Biochemist: The target is the auxiliary component of a Myxococcota ABC-type transport system involved in resistance to organic solvent, or possibly one domain of it.

Target sequence: MRIRPLFAAAVFALSSLTIAGSATADVAGAQAFVEKEHGKIRKLVDANAPDEAITQSIDGMVDYDELAHRTLGKPCPATVVNCKNHWDELSADQQKEVTGLLRKLVEKNYHKNLTKTREYDITYRGAKDQGENLSKVRTEAKSKVKPRDPAVQVDYLIMAQNGGSYKVVDIVTEGSSMTKNYYDQFHRMLTTAGQGYPYLVKKLNDKISQPANAKASK

Starting nanobody: QVQLVESGGGMVQPGGSLRLSCAASGFTFSDYYMAWVRRAPGKGPEWVSTIGYDNSRTYYADSVKGRFTISRDNAKNTLYLQMNSLKPEDTALYYCARDELLGRFGSLDALDYWGQGTQVTVSS

Backbone model:
């Protein structure tokens, strides 16, 4: 039995494990987390699992509290000039209400797009440290059924949690951040005369109640 | 009701310029992000550009960056697309579209109302 090539490969593989620093471990862990969680959801979709099981998997990967903070200016998105922290101006009851509505909206958006995940090849393009326990995991989605369509860049902002777990806190599609875009919309609703928090809640409820396939074109 | 009406299309030589307009009515225009989408012959729709509530926040597909400029005039309820250095590959039916509230930006699925389109033809 020839052993020399196998020994050399094993020795080099073990040497690679000593390169991980705390920042590198967070980045590698964040990418592994995204790959693992997307793999679990893909298996559920392929098995035609009940919508509730898919929803529970999505809920396990998202930090809805951090999402709610970011959409309401805690912290302010880095690129928003004169950003206001609306989160701290809400009552505790309002904070709980808007967080629950955002959770329902995120869950609905995943169900709206479930069949599309079968039609795409996902390439993981690496991850980059963003500081403050954040990593950005870059992916590209390429349509299998429309191969002439451009690939879509989708980045996930991943926060490392206490105890070594990870959560999604933002999604960036073609450079457009979900939390920044929702901040812009909420800020406008909260600062427009005649609107305010009751209007924001109404618009969230309207969107949640909208049928999943209700697209209008005239 | 929501209406989006595009204009300003036409025939132009490669390297030429056109300015598209989209007149919006039936909704509070300044409350919505707006987009341009195009459909080339024999192809599906392709997102071109998105603009936020004012002219300070714009996004472009890689294929048009540096050549196309999206803008809006909220006082006139009008969306614009300035197209420079046009190529034959830019030949398409161009649609004005409204981004839905609380949707995903940069996605065709987030576009809830579309106009009828205006034809742009780039050929020698």
């Amino acid at each position: 039995m020839r052993i020399r090539p196998l020994f050399a490969a094993a020795v080099f593989a073990l040497s690679s494990l000593t390169i991980a620093g705390s920042a590198t471990a967070d980045v590698a862990g964040a990418q592994a987390f995204v790959e693992k969680e997307h793999g679990k959801i893909r298996k559920l979709v392929d098995a035609n699992a009940p919508d509730e099981a898919i929803t529970q998997s999505i809920d396990g990967m998202v930090d809805y509290d951090e999402l709610a903070h970011r959409t309401l200016g805690k912290p302010c998105p880095a690129t928003v000039v004169n950003c206001k922290n609306h989160w701290d101006e809400l009552s505790a009851d309002q904070q709980k209400e808007v967080t629950g509505l955002l959770r329902k909206l995120v869950e609905k958006n995943y169900h709206k797009n479930l069949t599309k995940t079968r039609e795409y090849d996902i390439t993981y393009r690496g991850a980059k440290d963003q500081g403050e326990n954040l990593s950005k995991v870059r992916t590209e989605a390429k349509s299998k059924v429309k191969p002439r369509d451009p690939a879509v860049q989708v980045d996930y902002l991943i926060m490392a949690q206490n105890g070594g777990s990870y959560k999604v806190v933002d999604i960036v599609t073609e450079g457009s951040s979900m939390t920044k875009n929702y901040y812009d919309q909420f800020h406008r609703m909260l600062t427009t005369a005649g609107q305010g928090y009751p209007y924001l809640v109404k618009k969230l409820n309207d969107k949640i109640s909208q049928p999943a396939n209700a697209k209008a074109s005239k | 009701q929501v209406q989006l009406v595009e204009s300003g299309g036409g025939m132009v030589q490669p390297g030429g310029s056109l300015r598209l307009s989209c007149a919006a009515s039936g909704f509070t225009f300044s409350d919505y992000y707006m987009a341009w989408v195009r459909r080339a012959p024999g192809k599906g729709p392709e997102w071109v550009s998105t603009i936020g509530y004012d002219n300070s926040r714009t996004y472009y597909a890689d294929s048009v960056k540096g050549r196309f400029t999206i803008s809006r005039d909220n006082a006139k309820n009008t969306l614009y697309l300035q197209m420079n250095s046009l190529k034959p590959e830019d030949t398409a039916l161009y649609y004005c579209a409204r981004d839905e509230l609380l949707g995903r930006f940069g996605s065709l699925d987030a576009l809830d109302y579309w106009g009828q389109g205006t034809q742009v033809t780039v050929s020698s």

How does this design sit?

Structural biologist: All structures and binding outcomes here are computed, not measured. Numbering runs sequentially along each chain, without an antibody scheme. The nanobody's CDR1 and CDR2 lie against target helix residues D184, Q185 and R188. In CDR3, L102 nestles among the target's Y182, F186, L204 and K207, while E100 pairs with target lysines. This design is our first reference.

Biochemist: What do S30T in CDR1 and E100K in CDR3 do in the first round?

Structural biologist: They are predicted to diminish binding sharply. Binder S30 hydrogen-bonds through its backbone to target R188, and E100 forms salt bridges with target K207 and K215. The variant has no reliable placement. Repulsion between lysines is a plausible cause, though neither mutation is isolated.

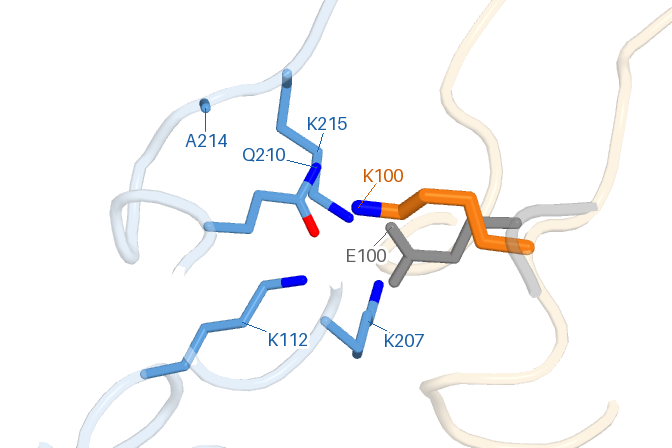
E100K is overlaid on the reference pose near target K207 and K215, with the old side chain gray, the new orange and target residues blue. The close-ups each come from a single predicted structure, whose polar contacts are dashed; the description keeps to bonds found in a majority of the models.

Biochemist: And S30D with D112I in CDR3?

Structural biologist: That pair comes out far behind in the prediction, with no trustworthy arrangement. Aspartate could in principle keep S30's backbone bond, and binder D112 only grazes target A216, so the old contacts don't explain the loss.

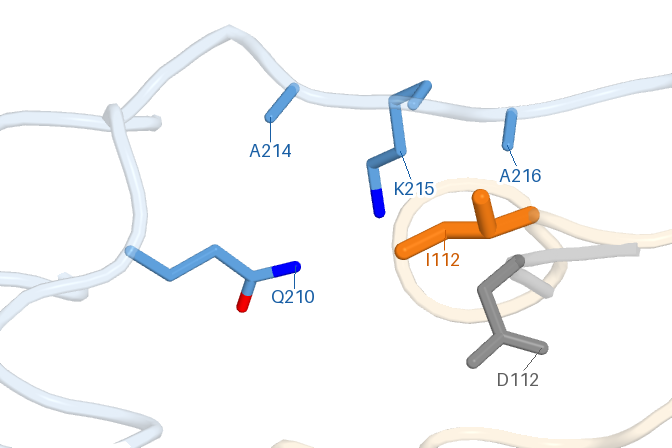
D112I is overlaid on the reference pose near target K215 and A216.

Biochemist: What about Y53N in CDR2 and F105Y in CDR3?

Structural biologist: They are expected to hurt badly. Binder Y53 rests on target D184, Q185 and R188, and F105 on target N181. The new contacts are uncertain, but removing one ring and adding a hydroxyl to the other may disrupt packing along that helix.

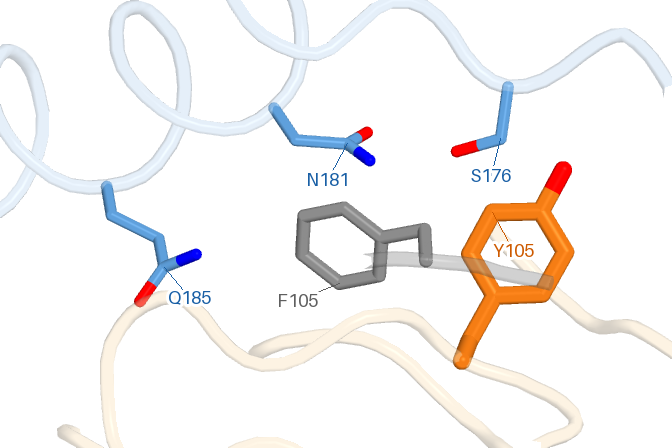
F105Y is shown with target S176, N181 and Q185.

Biochemist: How do S30Q and L102Q fare?

Structural biologist: The combination is computed to be highly unfavorable. Besides filling a largely hydrophobic pocket, binder L102 makes backbone hydrogen bonds to target Y182 and Q185. No dependable pose emerges for the variant; I infer that polar glutamine suits the pocket poorly, though S30Q may contribute.

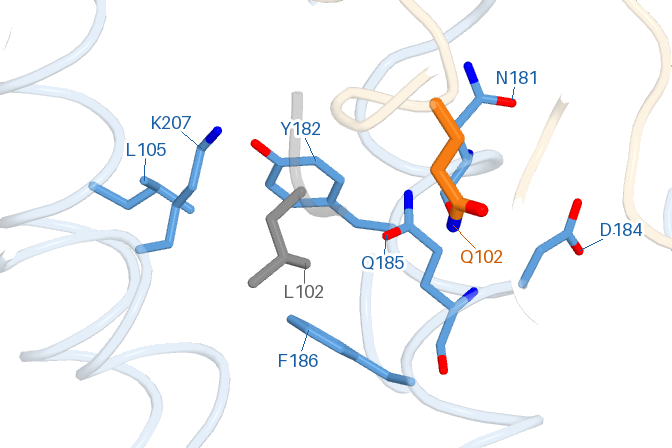
L102Q is overlaid on the reference pose among target Y182, Q185, F186 and K207.

Biochemist: What happens with G106P and A110D, both in CDR3?

Structural biologist: They are predicted to boost binding greatly, and both enter the reference. G106 hardly reaches target T173, whereas proline rests against T173 and E174 and may stiffen the loop. A110 has no consistent partner, but aspartate forms a salt bridge with target K207. The nanobody also shifts: its Y33 meets target Q185, its R57 hydrogen-bonds to target N181, and its D62 nears the similarly charged target E174. Neither mutation can take sole credit.

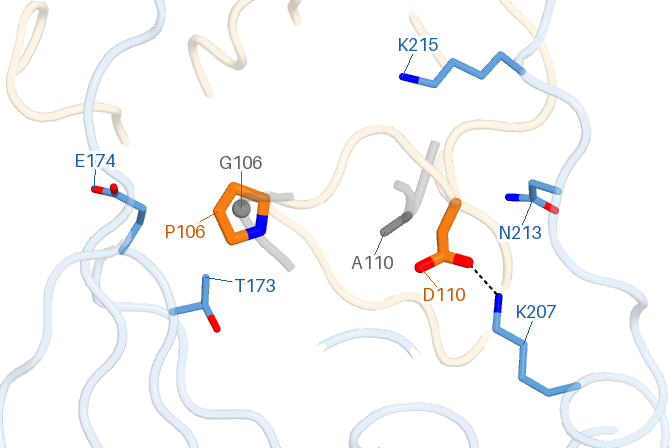
G106P and A110D are shown with target T173, E174 and K207.

Biochemist: From there, what about Y53F and D110E?

Structural biologist: Predicted binding is essentially unchanged, so the reference stays. In the shifted pose, binder Y53 touches target Q185 and R188; phenylalanine also reaches D184. The longer E110 pairs with target K112 as well as K207. Binder R57 loses its bond to target N181, perhaps offsetting those gains.

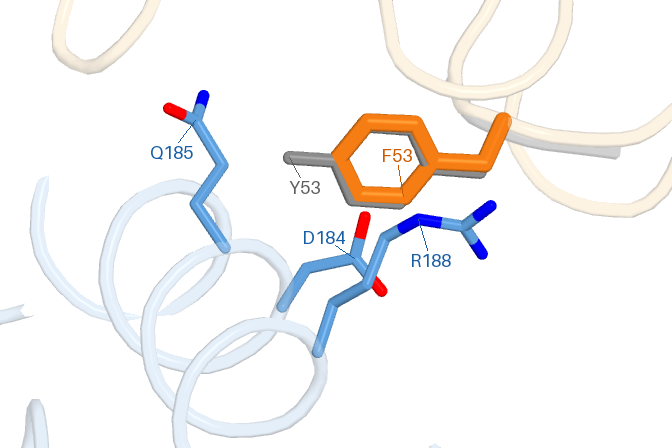
Y53F is shown with target D184, Q185 and R188.

Biochemist: And Y53F with R104M in CDR3?

Structural biologist: This round comes out ahead in the prediction and becomes the reference. F53 again adds contact with target D184. Binder R104 lies against target N109, close to positive K112; methionine keeps N109, reaches target M178 and presumably relieves repulsion. The pair gains even though binder Y33 loses target Q185 and R57 loses its bond to target N181.

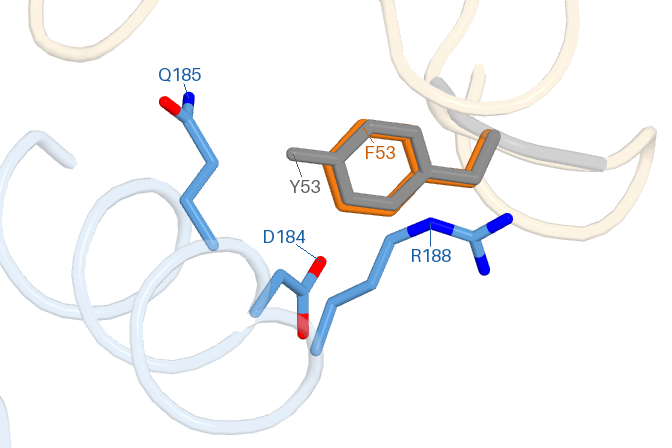
Y53F appears beside target D184, Q185 and R188.

Biochemist: What do Y59N in CDR2 and L101G in CDR3 do?

Structural biologist: They are expected to hurt. Binder Y59 covers target G175 and S176 and hydrogen-bonds to N181; asparagine keeps S176 but bonds to the G175 backbone instead. Glycine trades L101's packing against target M189 and K203 for a backbone bond to K207. Binder M104 gains target V106, but L102 and F105 lose target L204 and N181, respectively. Lost packing probably outweighs the new contacts.

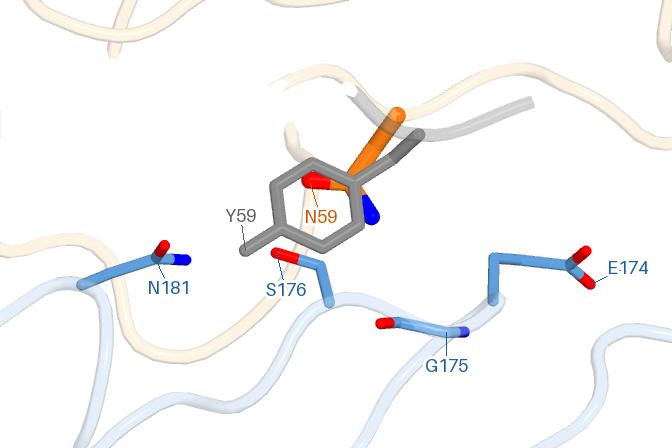
Y59N is shown with target G175, S176 and N181.

Biochemist: How about G103I and L111E in CDR3?

Structural biologist: The prediction puts them far behind, with no credible placement. Binder G103 only brushes target Y182 and K207, and L111 skims target K215, so contacts explain little. The loop may need glycine's small size or flexibility.

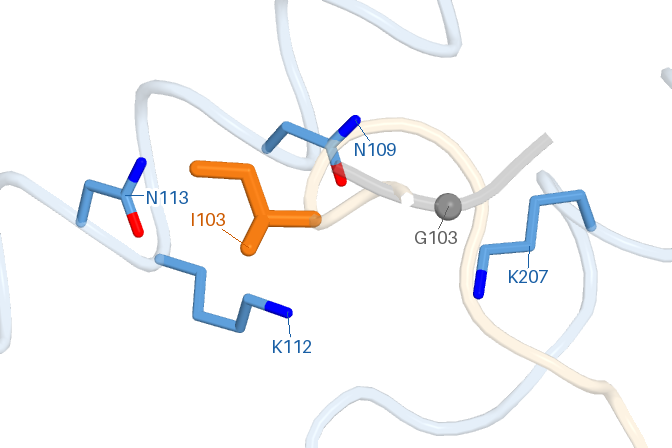
G103I is overlaid on the reference pose near target N109, K112 and K207.

Biochemist: And P106S with D110E?

Structural biologist: They are computed to be strongly unfavorable. Serine keeps target T173 and hydrogen-bonds to S176, but loses proline's contact with E174. E110 adds salt bridges to target K112 and K215 alongside K207. The nanobody moves, separating its L101 from target K203 and breaking S30's bond to target R188. Since D110E also appears in a neutral pair, I suspect the loss of proline. Extra polar contacts need not improve a design.

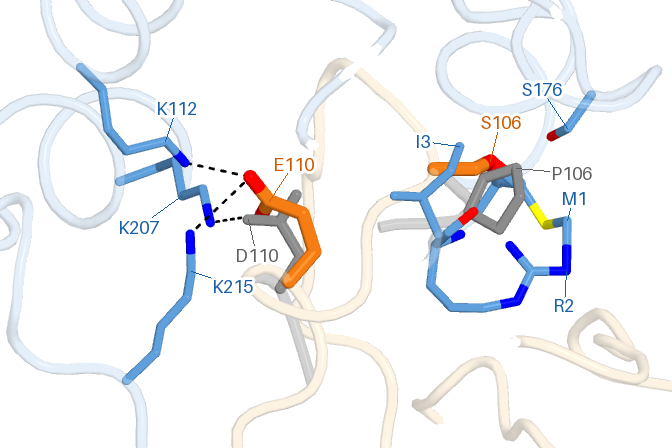
P106S and D110E are shown with target K112, S176, K207 and K215.

Biochemist: What of R57I in CDR2 with L101I?

Structural biologist: Together they are expected to help, and both are carried forward. I57 still lies against target D184, though arginine's salt bridge is gone. I101 keeps target K203 but loses M189, while binder Y59 gains packing against target N181. The contacts don't clearly explain the gain; the isoleucines may let their neighbors settle better.

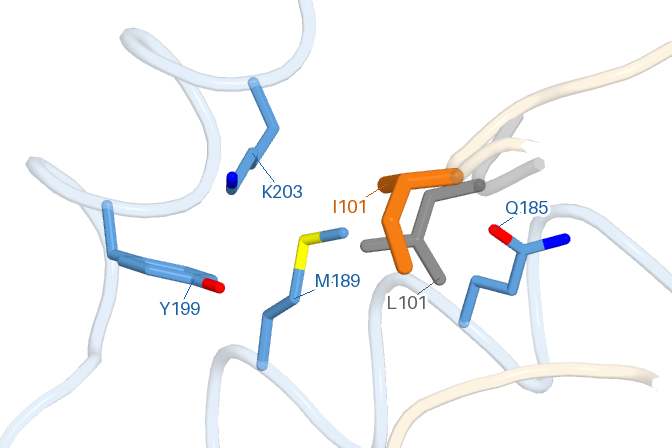
L101I is shown with target M189, Y199 and K203.

Biochemist: How do Y59L and D112Y compare?

Structural biologist: They are predicted to diminish binding. L59 keeps target S176 but loses G175 and N181, lacking tyrosine's ring and hydroxyl. Binder D112 scarcely meets target K218, whereas tyrosine leans on Q210 and A214. Binder Y33 regains target Q185, but E100 loses its bridge to target K207 and M104 leaves target M178. Either mutation could be responsible.

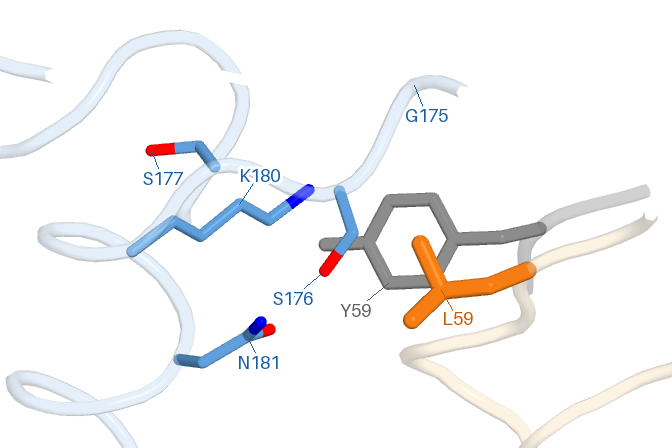
Y59L is shown with target G175, S176 and N181.

Biochemist: What about I101G and L102G?

Structural biologist: That variant falls far behind in the prediction. Binder I101's contact with target K203 disappears, as do L102's pocket contacts and backbone bonds; both glycines merely graze target Q185. As the nanobody shifts, its Y33 exchanges a bond to target D184 for bonds to N181 and contact with Q185, while its W47 and I57 lose target E174 and D184. An emptied pocket and a looser loop are likely causes.

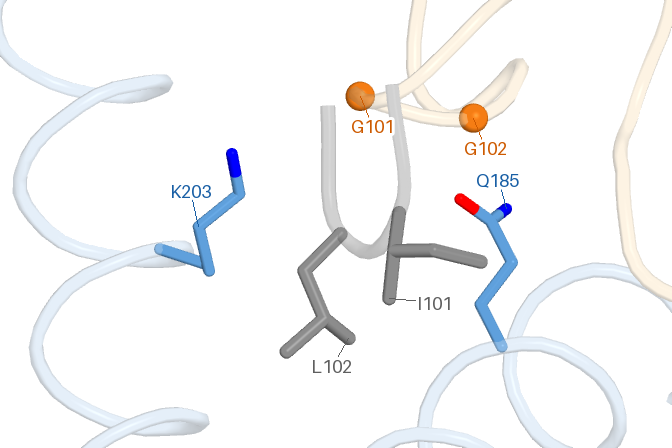
I101G and L102G are shown near target Q185 and K203, with the old binder overlaid on the new pose.

Biochemist: And F53Y with E100D?

Structural biologist: The pair is computed to be unfavorable. Y53 keeps target Q185 and R188 but loses D184. The shorter D100 retains its bonds to target K207 and Q210 but no longer lies against K215. Binder Y33 and L102 gain target Q185 and K207, while Y59 loses target G175. Small differences in fit may add up.

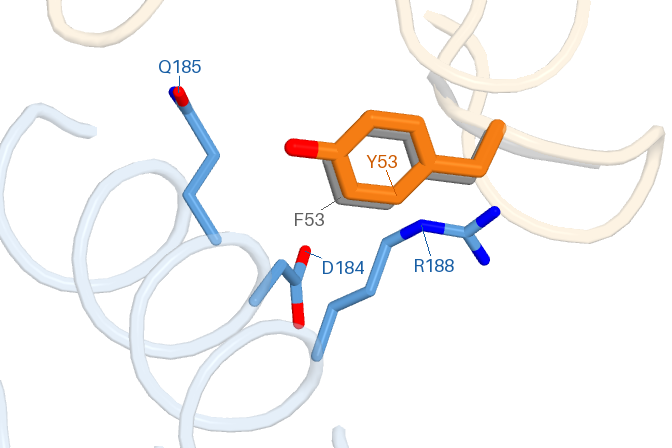
F53Y is shown with target D184, Q185 and R188.

Biochemist: Which design ranks best overall?

Structural biologist: The one carrying Y53F, R57I, L101I, R104M, G106P and A110D. It comes out far ahead of the start, with a confidently predicted interface.

Its sequence: QVQLVESGGGMVQPGGSLRLSCAASGFTFSDYYMAWVRRAPGKGPEWVSTIGFDNSITYYADSVKGRFTISRDNAKNTLYLQMNSLKPEDTALYYCARDEILGMFPSLDDLDYWGQGTQVTVSS

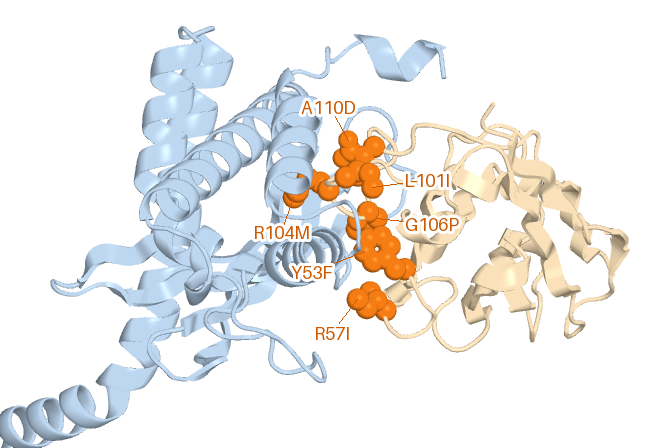
The final complex shows the target in pale blue and the binder in pale orange, with side chains that differ from the start as orange spheres.

Biochemist: So what does this target want from a binder?

Structural biologist: With the caution that every mutation comes paired, the predictions favor a hydrophobic CDR3 center flanked by acids. That means leucine at 102 in the pocket around target Y182, F186 and L204, methionine at 104 against target N109 and M178, and proline at 106 against target T173 and E174. Binder E100, D109 and D110 complement the target's basic patch of K112, K116 and K207.

Along target helix N181 to R188, they favor binder aromatics Y33, F53, Y59 and F105, with isoleucine at 57 and acidic D31 facing target R188.

They disfavor variants with positive charge at binder position 100, glycine at 101, glutamine or glycine at 102, bulk at 103, serine at 106, or no aromatic ring at 53 or 59.